Designing an antibody against a charged helical surface

How can a binder cover a surface crowded with charges without wasting them? Arginines and glutamates are well served by water, so burying one pays only if it gets a well-placed partner. At this site on a GGDEF domain-containing protein from the Enterobacter cloacae complex, such residues lie among small nonpolar side chains, across helices and neighbouring loops. All structures and binding effects described here are inferred by computation, and none is an experimental observation.

Target sequence: MICTLMFHVFNLLKIFGDRVDRDPHTQIYNRKYFYEALPRIRSLRTEKGASIMMLDIDNFKSINDNWGHLVGDRVILAVVDIIKDSIRDNDIFARLGGEEFGLLLPDTDSRQAIAVAERIRQNVQQRTGPGYHYALPVKVTLSIGVCSAIQNNVNSNDIMRDVDEALYEAKHNGKNRIVTRQAECS

Starting antibody Fv: VH: EVQLVESGGGLVKPGGSLRLSCAASGFTFSKIGMNWVRQAPGKGLEWVGRIGTKSPNYPTDYAAPVKGRFTISRDDSKNTLYLQMNSLKSEDTAVYYCTTIIVIDDGFEIDSYWGQGTLVTVSS VL: QSVLTQPPSVSGAPGQRVTISCTGSSSNIEALDVVYWYQQLPGTAPKLIIYGKKLRSSGVPDRFSASKSGPSASLAITGLQAEDEADYYCQSEDPGLNGAPVFGTGTKVTVL

Here is the predicted structure of the unmutated complex.
């Protein structure tokens, strides 16, 4: 009942936010919208809680340096399209920076969050590169940090710190991988 | 109920060809990447190759020992996966499994669907 | 190509604990992100039983657990039962082939 009502509210917010809360390049939500949505999603107190991810395109600066910013822009658009195809309609997908993205997953427990992250990672790895649909000259992978099963008893700054540390670890342990944080986000 | 049923296995001479089929049901076949895995008698599992979905245009990848000799295809309208095996060698003798290996659907569960396999024997 | 090495066999009496190691080469050991474990009963297809540490497939008892430390992964079976007698495989990816699946060499578990 409460989840059904909030689902309708999210849909209405998406409609009104398309003009103000969107990244102009990718048309997904922007950083401001993402950070404003986090406390609202957590307040829903759904049975499975909420999960959050931060995703970063591996070696993106090298892609720009070797292929130019026009190729880099195509890489971002391809990654955005692949992630959209890998998530649900009510998931909140945002661009947080140049090559960095955020996902808020309502009513998503730890098991499901790992599955979503793995689906995204595999899809980007498998669908990019020369000879694939997006006609990219280079293979693309993602590093992903996950903080799962977020409950209202953990403040947003601690959540964002934990997921940022998980992403940092993924990038420094070899990239193209998922790192999760557990317990502190329950 | 998910089912994967392989067929087309049998005895074939070295240098010959054989085409395997795998009928799929109980899941949305067209949205899921598919694999062939083989297991020689008394040996372990060996990945043979895979084929992706229509988007992007059914990409394929093959293990080195079969590259250039085997071709994976699929017909999404018939929910069927195929393996065309050419220039068969005795070391290709194995049970061939049709499998997702790992599948992650819209329910966001990690699962694994396997058929029961079909035996291919390459022998003089 | 990447190789995931497992002991050919392990054995234990009913009620005991057995462990199965899974070790990659230096080029693929540190690339093991998520390790999947399959059970293959005699005459049947492999079945996914566990991935990560404790994410078990439906119907898999909690006496199955897994761990990963650096370049190595391990499957543990506690409270060993006759029905656990099977071949067990770890599985990961080959980063050099767009994340193609790589299976371990397999371990036969014998219940004494």
């Amino acid at each position: 009942m409460i989840c059904t009502l909030m689902f309708h509210v999210f849909n209405l917010l998406k409609i009104f936010g398309d003009r103000v809360d969107r990244d102009p390049h990718t048309q997904i939500y922007n950083r401001k919208y993402f950070y404003e949505a986090l406390p609202r999603i957590r307040s829903l107190r759904t049975e499975k809680g909420a999960s959050i991810m931060m995703l970063d395109i591996d070696n993106f600066k090298s892609i720009n340096d070797n292929w130019g910013h026009l190729v880099g822009d195509r890489v971002i658009l391809a990654v955005v399209d692949i992630i959209k195809d890998s998530i649900r309609d009510n998931d909140i997908f945002a661009r947080l920076g140049g090559e960095e993205f955020g996902l808020l997953l309502p009513d998503t427990d730890s098991r499901q969050a790992i599955a979503v992250a793995e689906r995204i990672r595999q899809n980007v790895q498998q669908r990019t590169g020369p000879g694939y649909h997006y006609a990219l000259p280079v293979k693309v992978t993602l590093s992903i940090g996950v903080c799962s099963a977020i409950q209202n008893n953990v403040n947003s700054n601690d959540i964002m710190r934990d997921v940022d540390e998980a992403l940092y670890e993924a990038k420094h342990n070899g990239k193209n991988r998922i790192v999760t944080r557990q317990a502190e986000c329950s | 109920e998910v089912q994967l049923v392989e067929s087309g296995g049998g005895l074939v001479k070295p240098g010959g060809s054989l085409r395997l089929s795998c009928a799929a049901s109980g899941f949305t076949f067209s949205k899921i990447g598919m694999n062939w895995v083989r297991q020689a008698p008394g040996k372990g599992l060996e990945w043979v190759g895979r084929i992706g979905t229509k988007s992007p245009n059914y990409p394929t990848d093959y293990a080195a020992p079969v590259k250039g000799r085997f071709t994976i295809s699929r017909d999404d309208s018939k929910n069927t996966l195929y393996l065309q095996m050419n220039s068969l060698k005795s070391e290709d003798t194995a049970v061939y499994y049709c499998t997702t290996i790992i599948v992650i659907d819209d329910g966001f569960e990690i699962d694994s669907y396997w058929g029961q396999g079909t035996l291919v024997t390459v022998s003089s | 190509q990447s190789v995931l090495t497992q002991p050919p066999s392990v054995s234990g009496a009913p009620g005991q604990r057995v462990t199965i190691s899974c070790t990659g080469s230096s080029s693929n050991i540190e690339a093991l992100d998520v390790v999947y474990w399959y059970q293959q009963l005699p005459g049947t297809a492999p079945k996914l039983i566990i991935y990560g540490k404790k994410l078990r497939s439906s119907g898999v008892p909690d006496r199955f657990s897994a761990s990963k430390s650096g370049p190595s992964a391990s499957l543990a079976i506690t409270g060993l039962q006759a029905e656990d007698e099977a071949d067990y495989y770890c599985q990961s990816e080959d980063p050099g082939l767009n994340g193609a699946p790589v299976f371990g060499t397999g371990t036969k578990v014998t219940v004494l």

Numbering runs sequentially along each chain. Binder residues carry the prefix VH or VL, and residues without one belong to the target. Each design is compared with the reference, meaning the best design so far, which at first is the starting Fv.

Problem 1. What's the predicted verdict on VH E109F together with VL E30G?

Solution. Strongly unfavourable. In the reference, VH E109 in CDR-H3 forms a salt bridge with R111, and VL E30 in CDR-L1 makes a backbone hydrogen bond to R177. The new design has no reliable binding pose. Removing acids beside target arginines may be costly, but the replacements cannot be judged separately. Both are dropped.

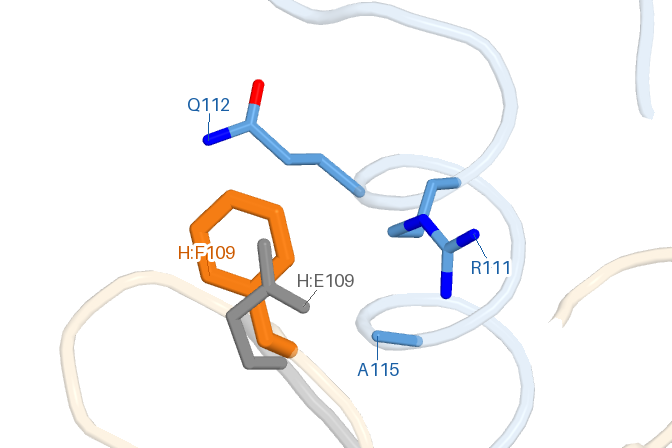
VH E109F near target R111, Q112 and A115, with the old side chain gray, the new one orange and target residues blue. These views use one predicted model apiece and draw its polar contacts as dashes; the description keeps to bonds found in a majority of the models.

Problem 2. Rate VL D33G for predicted binding: helps, hurts, or neutral?

Solution. It helps. This CDR-L1 position only grazes R177, whether as aspartate or glycine, and elsewhere VH P59 loses its packing against Y132. The contacts do not explain the gain. This design becomes the reference.

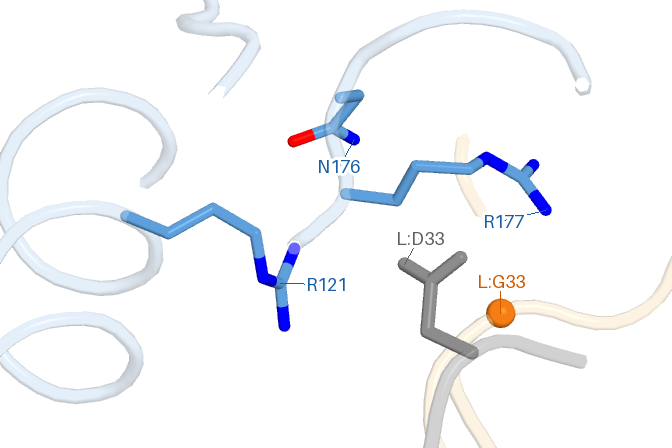
VL D33G with target R121, N176 and R177.

Problem 3. Classify the computed effect of VH D106P on affinity: enhancing, neutral, or detrimental?

Solution. Severely detrimental. VH D106, in CDR-H3, forms a salt bridge with R119, and with proline the complex can no longer be placed with confidence. Proline removes the charge and restricts the backbone, and either could matter. The aspartate stays.

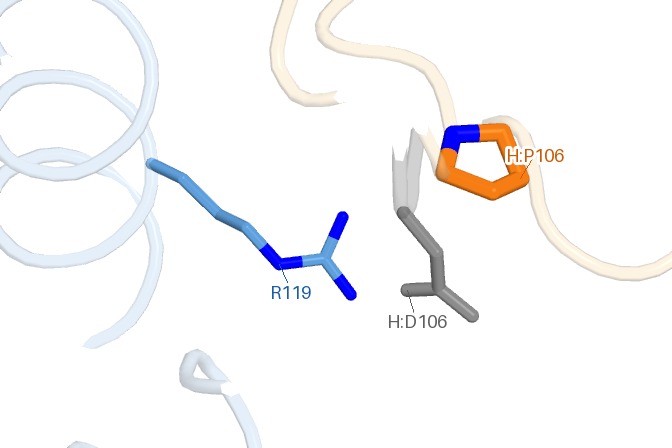
VH D106P with target R119.

Problem 4. Is VL V34F predicted to make this a better binder?

Solution. Yes. The valine in CDR-L1 scarcely reaches E118, whereas phenylalanine lies against both I114 and E118. The larger ring probably fills spare room along the helix, where even glutamate offers a nonpolar stem to cover. This design is the new reference.

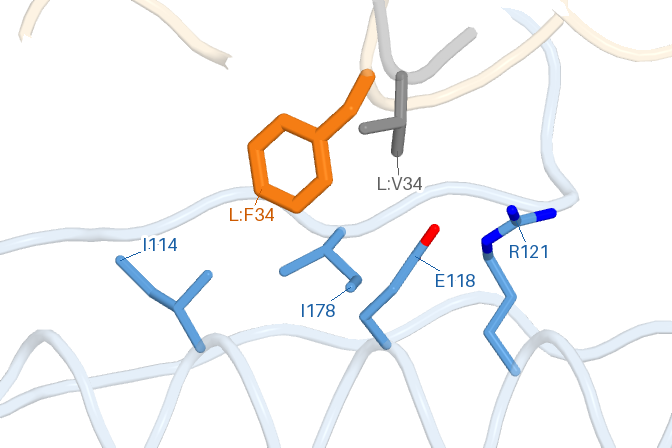
VL V34F with target I114, E118, R121 and I178.

Problem 5. What's the computed verdict on VH F108N?

Solution. Very unfavourable. The CDR-H3 phenylalanine nestles against R88, Q112 and V116, and asparagine leaves no dependable pose. A small polar amide probably cannot supply the broad packing surface of a ring. The reference stands.

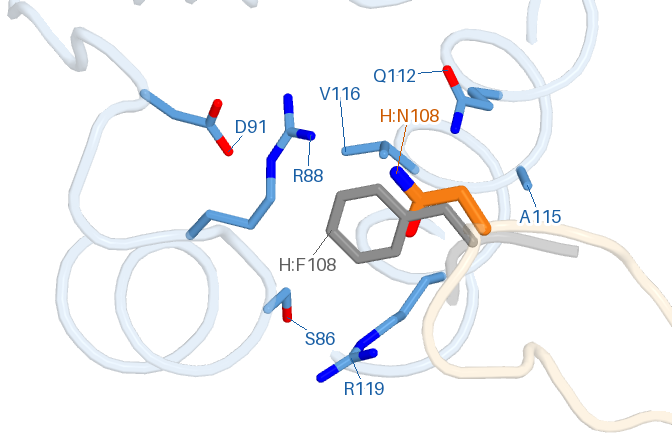
VH F108N, laid onto the reference pose, with target S86, R88, D91, Q112, A115, V116 and R119.

Problem 6. Rate VH G107L with VH F108H for predicted binding: helps, hurts, or neutral?

Solution. It hurts badly. VH G107 lightly brushes Q112 beside the packed VH F108 ring, and replacing both leaves the binding mode uncertain. Leucine may crowd the loop, or histidine may be too small and polar. This pair cannot tell us which, and neither is kept.

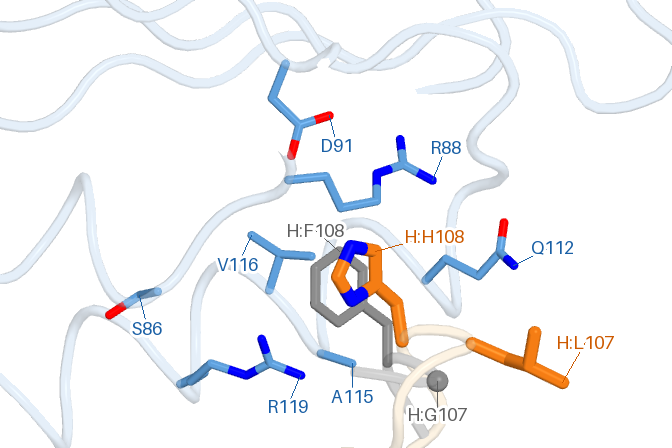
VH G107L and VH F108H with target S86, R88, D91, Q112, A115, V116 and R119.

Problem 7. Classify the modelled effect of VL G33S on affinity: enhancing, neutral, or detrimental?

Solution. About neutral. Glycine just skims N176 and R177, while serine touches I178 and hydrogen bonds to its backbone. VH D61 also gains a hydrogen bond to Y132, yet these additions bring no clear benefit. Since serine does about as well as glycine, the earlier gain here may have come from removing aspartate. Glycine stays.

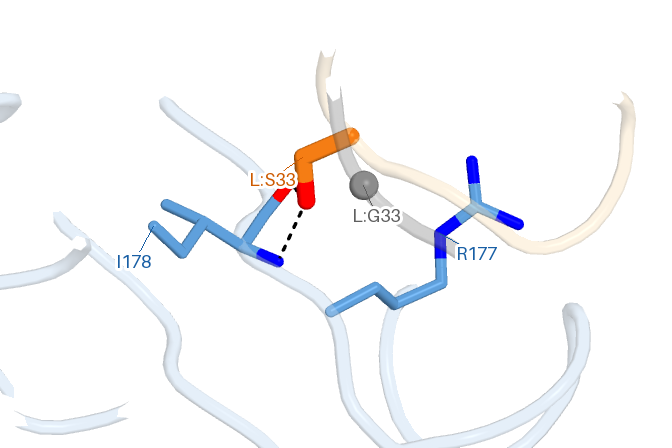
VL G33S with target R177 and I178.

Problem 8. Are VH I102H and VH I110F together predicted to make a better binder?

Solution. No, a much worse one. In CDR-H3, VH I102 has only a glancing contact with Q122, while VH I110 rests on A115 and E118. With rings at both positions, no trustworthy pose emerges. There may be too little room against the helix, though neither replacement is tested alone. Both isoleucines stay.

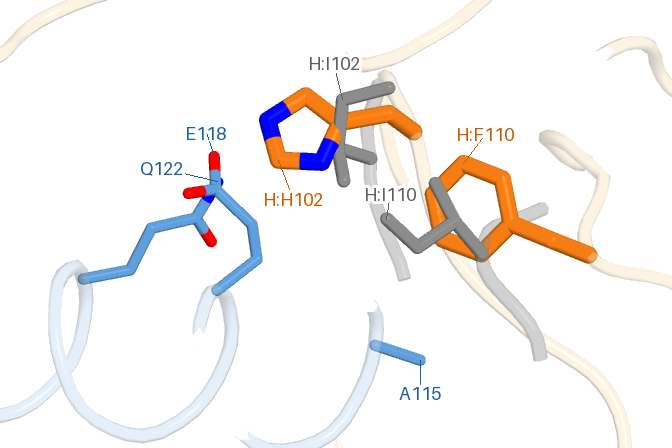
VH I102H and VH I110F, laid onto the reference pose, with target A115, E118 and Q122.

Problem 9. What's the predicted verdict on VL Y36L?

Solution. Unfavourable, with far weaker binding. The CDR-L1 tyrosine hydrogen bonds to E118, and the leucine design fails to settle into a convincing pose. Leucine is shorter and has no hydroxyl, so it probably leaves the target's carboxylate short of a partner. Tyrosine is retained.

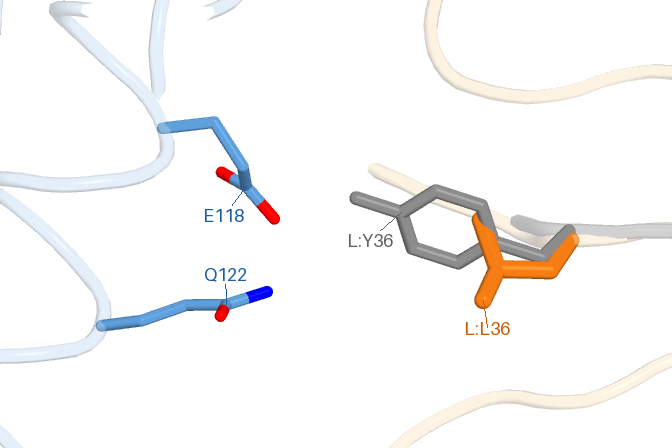
VL Y36L, laid onto the reference pose, with target E118 and Q122.

Problem 10. Rate VH F108Y with VL A31Q for computed binding: helps, hurts, or neutral?

Solution. It helps. Tyrosine keeps phenylalanine's packing against R88, Q112 and V116, and adds hydrogen bonds to D91 and the R88 backbone. Nearby, VH D106 gains a backbone hydrogen bond to R88. In CDR-L1, VL A31Q trades a backbone hydrogen bond to R177 for packing against N173. The new hydroxyl looks well matched to its polar neighbours, but this comparison cannot divide the credit. Both replacements enter the reference.

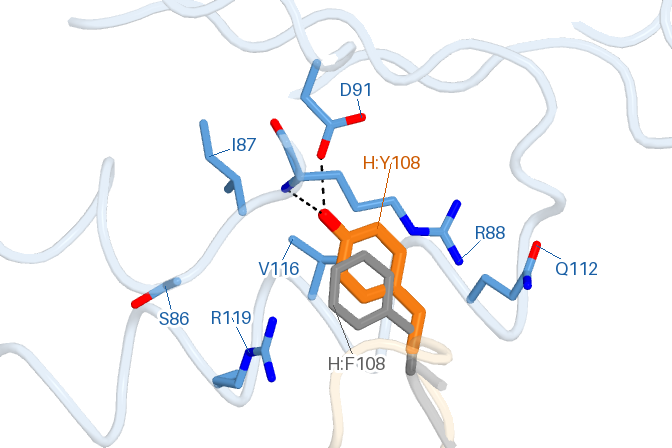
VH F108Y with target S86, I87, R88, D91, Q112, V116 and R119.

Problem 11. Classify the predicted effect of VL L32Q with VL E93Q on affinity: enhancing, neutral, or detrimental?

Solution. Detrimental. VL L32Q gives up a backbone hydrogen bond to R177 for faint contacts. In CDR-L3, VL E93Q keeps a hydrogen bond to Q125 and removes a like charge near E118, but loses the salt bridge with R121. New hydrogen bonds from VL Q31 to N176 and VL Y36 to Q122 apparently fail to compensate. Either replacement could be responsible, and both are dropped.

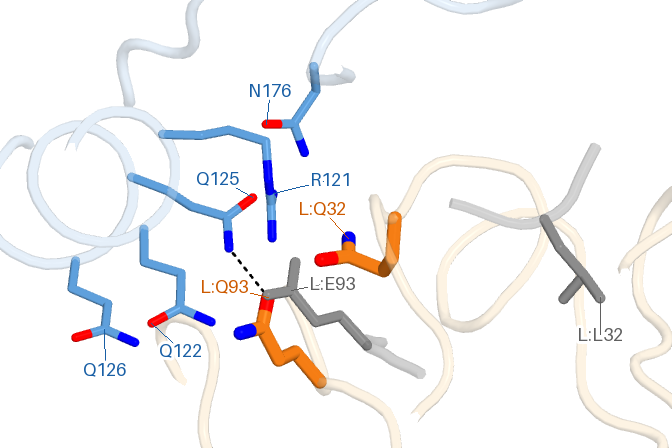
VL L32Q and VL E93Q with target R121, Q122, Q125, Q126 and N176.

Problem 12. Is VL Y36W expected to make this a better binder?

Solution. No, a far worse one. Tyrosine's hydrogen bond to E118 disappears, tryptophan finds no stable contact, and the binder shifts. New contacts appear, including a salt bridge from VH E109 to K48, but VH I104 leaves E118, and VH D105 and VH D106 lose their backbone hydrogen bonds to R119 and R88, respectively. As both leucine and tryptophan fare poorly, the position seems to need tyrosine's shape and hydroxyl. The reference stands.

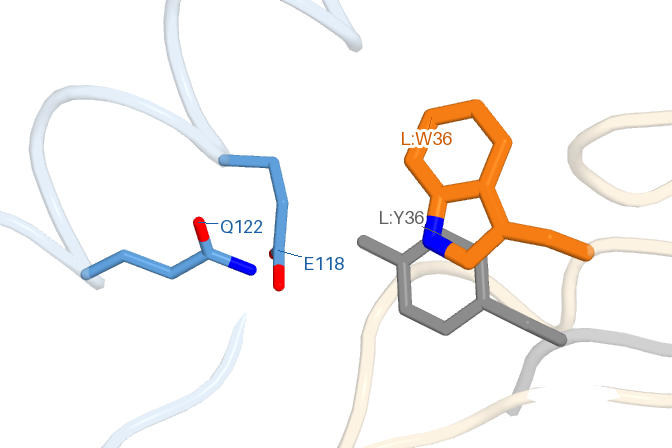
VL Y36W with target E118 and Q122.

Problem 13. What's the modelled verdict on VH D105P with VH D106S?

Solution. Strongly unfavourable. VH P105 preserves the backbone hydrogen bond to R119. VH S106, however, hardly reaches that arginine, losing both the salt bridge and the backbone hydrogen bond to R88, although VH Y108 now leans on R119. Together with VH D106P, this suggests that the carboxylate matters, though the neighbouring proline may share the blame. Neither replacement is kept.

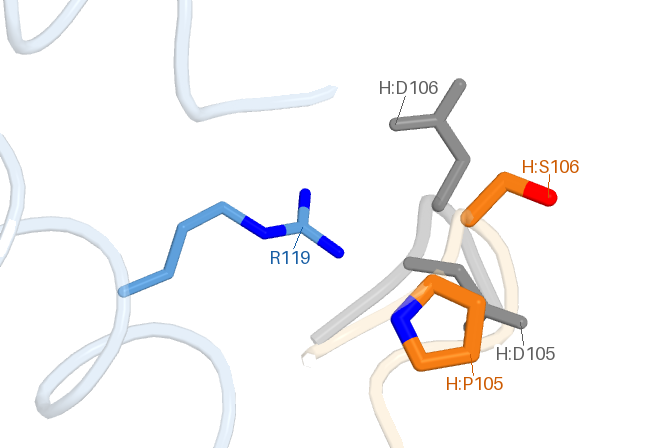
VH D105P and VH D106S with target R119.

Problem 14. Rate VL R56E for predicted binding: helps, hurts, or neutral?

Solution. It hurts greatly. The CDR-L2 arginine hydrogen bonds to R111 through the backbone. Glutamate forms a salt bridge with R111 instead, but the binder moves. Despite fresh contacts with D91, R111 and Q112, CDR-H3 loses VH I104's packing on E118 and the backbone hydrogen bonds of VH D105 and VH D106. The local attraction seems to come at the expense of the wider fit. Arginine stays.

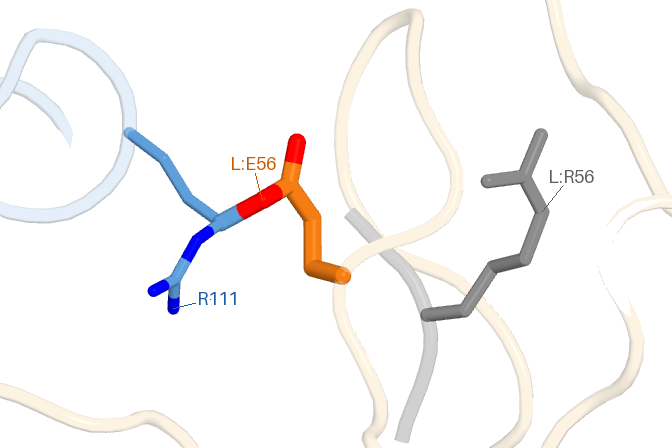
VL R56E with target R111, showing the old binder laid onto the new pose.

Problem 15. Classify the computed effect of VH Y108R with VL S57D on affinity: enhancing, neutral, or detrimental?

Solution. Detrimental. VH R108 keeps the packing, forms a salt bridge with D91 and hydrogen bonds to target T108. It also loses tyrosine's bond to the R88 backbone and brings positive charge close to R88. In CDR-L2, VL S57D turns a marginal contact with R111 into packing and a salt bridge, while VL R56 loses its backbone bond there. Repulsion and lost hydrogen bonds may outweigh the new ion pairs, but the replacements are not separated. Both are dropped.

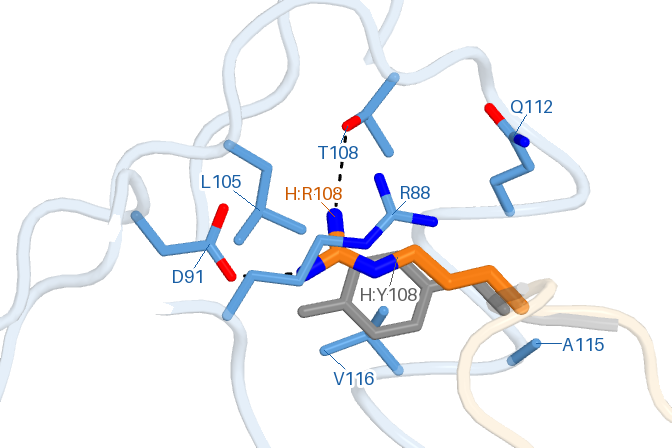
VH Y108R with target R88, D91, L105, T108, Q112, A115 and V116.

Problem 16. Is VL G99Y predicted to make this a better binder?

Solution. No, it is much the same. The CDR-L3 glycine only just meets Q125, while tyrosine spreads over Q125, K139 and T141. Covering these polar residues may gain little more than it costs in displaced water. Glycine remains in the reference.

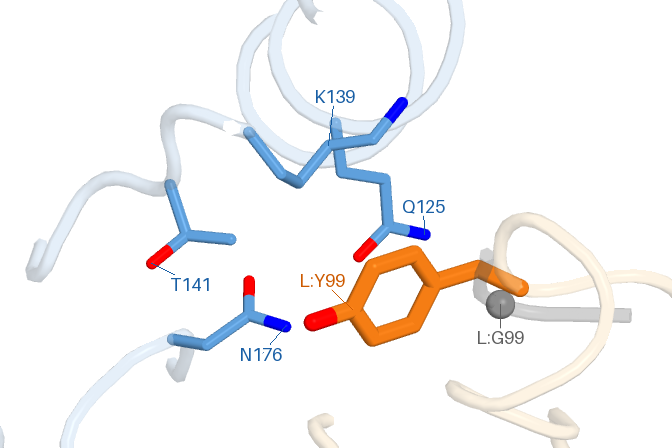
VL G99Y with target Q125, K139, T141 and N176.

Problem 17. What's the predicted verdict on VH Y108F?

Solution. Unfavourable, with weaker binding. Phenylalanine still lies against R88, Q112 and V116, and also touches I87, but the hydrogen bonds to D91 and the R88 backbone are gone. Because VL Q31 remains in place, this comparison isolates the tyrosine hydroxyl and supports a real contribution from it in the model. Tyrosine stays.

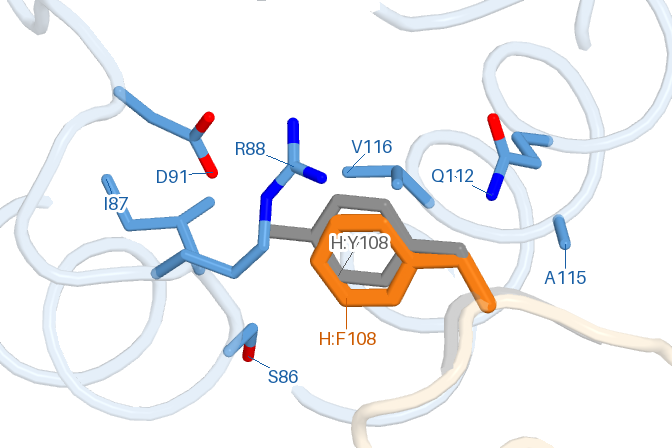
VH Y108F with target S86, I87, R88, D91, Q112, A115 and V116.

The best design overall comes from Problem 10 and carries VH F108Y with VL A31Q, D33G and V34F. It is predicted to bind far better than the starting Fv, with a confidently modelled interface.

Final sequence: VH: EVQLVESGGGLVKPGGSLRLSCAASGFTFSKIGMNWVRQAPGKGLEWVGRIGTKSPNYPTDYAAPVKGRFTISRDDSKNTLYLQMNSLKSEDTAVYYCTTIIVIDDGYEIDSYWGQGTLVTVSS VL: QSVLTQPPSVSGAPGQRVTISCTGSSSNIEQLGFVYWYQQLPGTAPKLIIYGKKLRSSGVPDRFSASKSGPSASLAITGLQAEDEADYYCQSEDPGLNGAPVFGTGTKVTVL

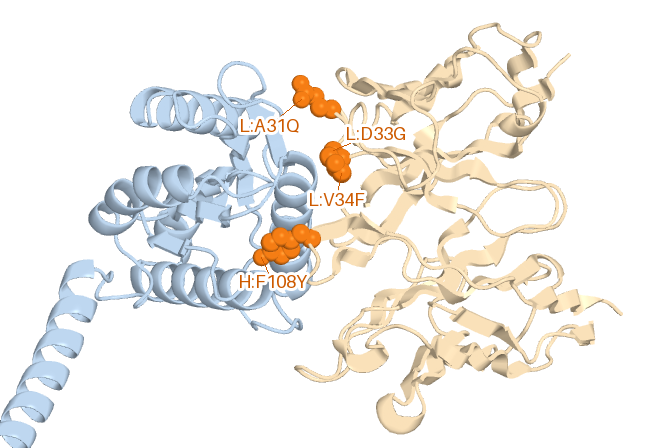
The whole final complex, with the target pale blue, the binder pale orange and side chains that differ from the start as orange spheres.

What does this target want from a binder? The predictions favour an aromatic ring at VH 108 against R88, Q112 and V116, preferably tyrosine, whose hydroxyl can reach D91 and the R88 backbone. They favour aspartate at VH 106 facing R119, tyrosine at VL 36 facing E118, and phenylalanine at VL 34 covering I114 and E118. VL 33 does better with glycine or serine than with aspartate, and VL 56 better with arginine than with glutamate. On less direct evidence, they support keeping VH I104 and VH I110 against the helix around A115, and VL E93 paired with R121.

The predictions argue against small polar residues at VH 108, loss of the acid at VH 106, and leucine or tryptophan at VL 36. They also warn against adding a salt bridge or extra surface for its own sake, since on this target a new contact appears to pay only when it leaves the existing packing and hydrogen bonds in place, and not always then.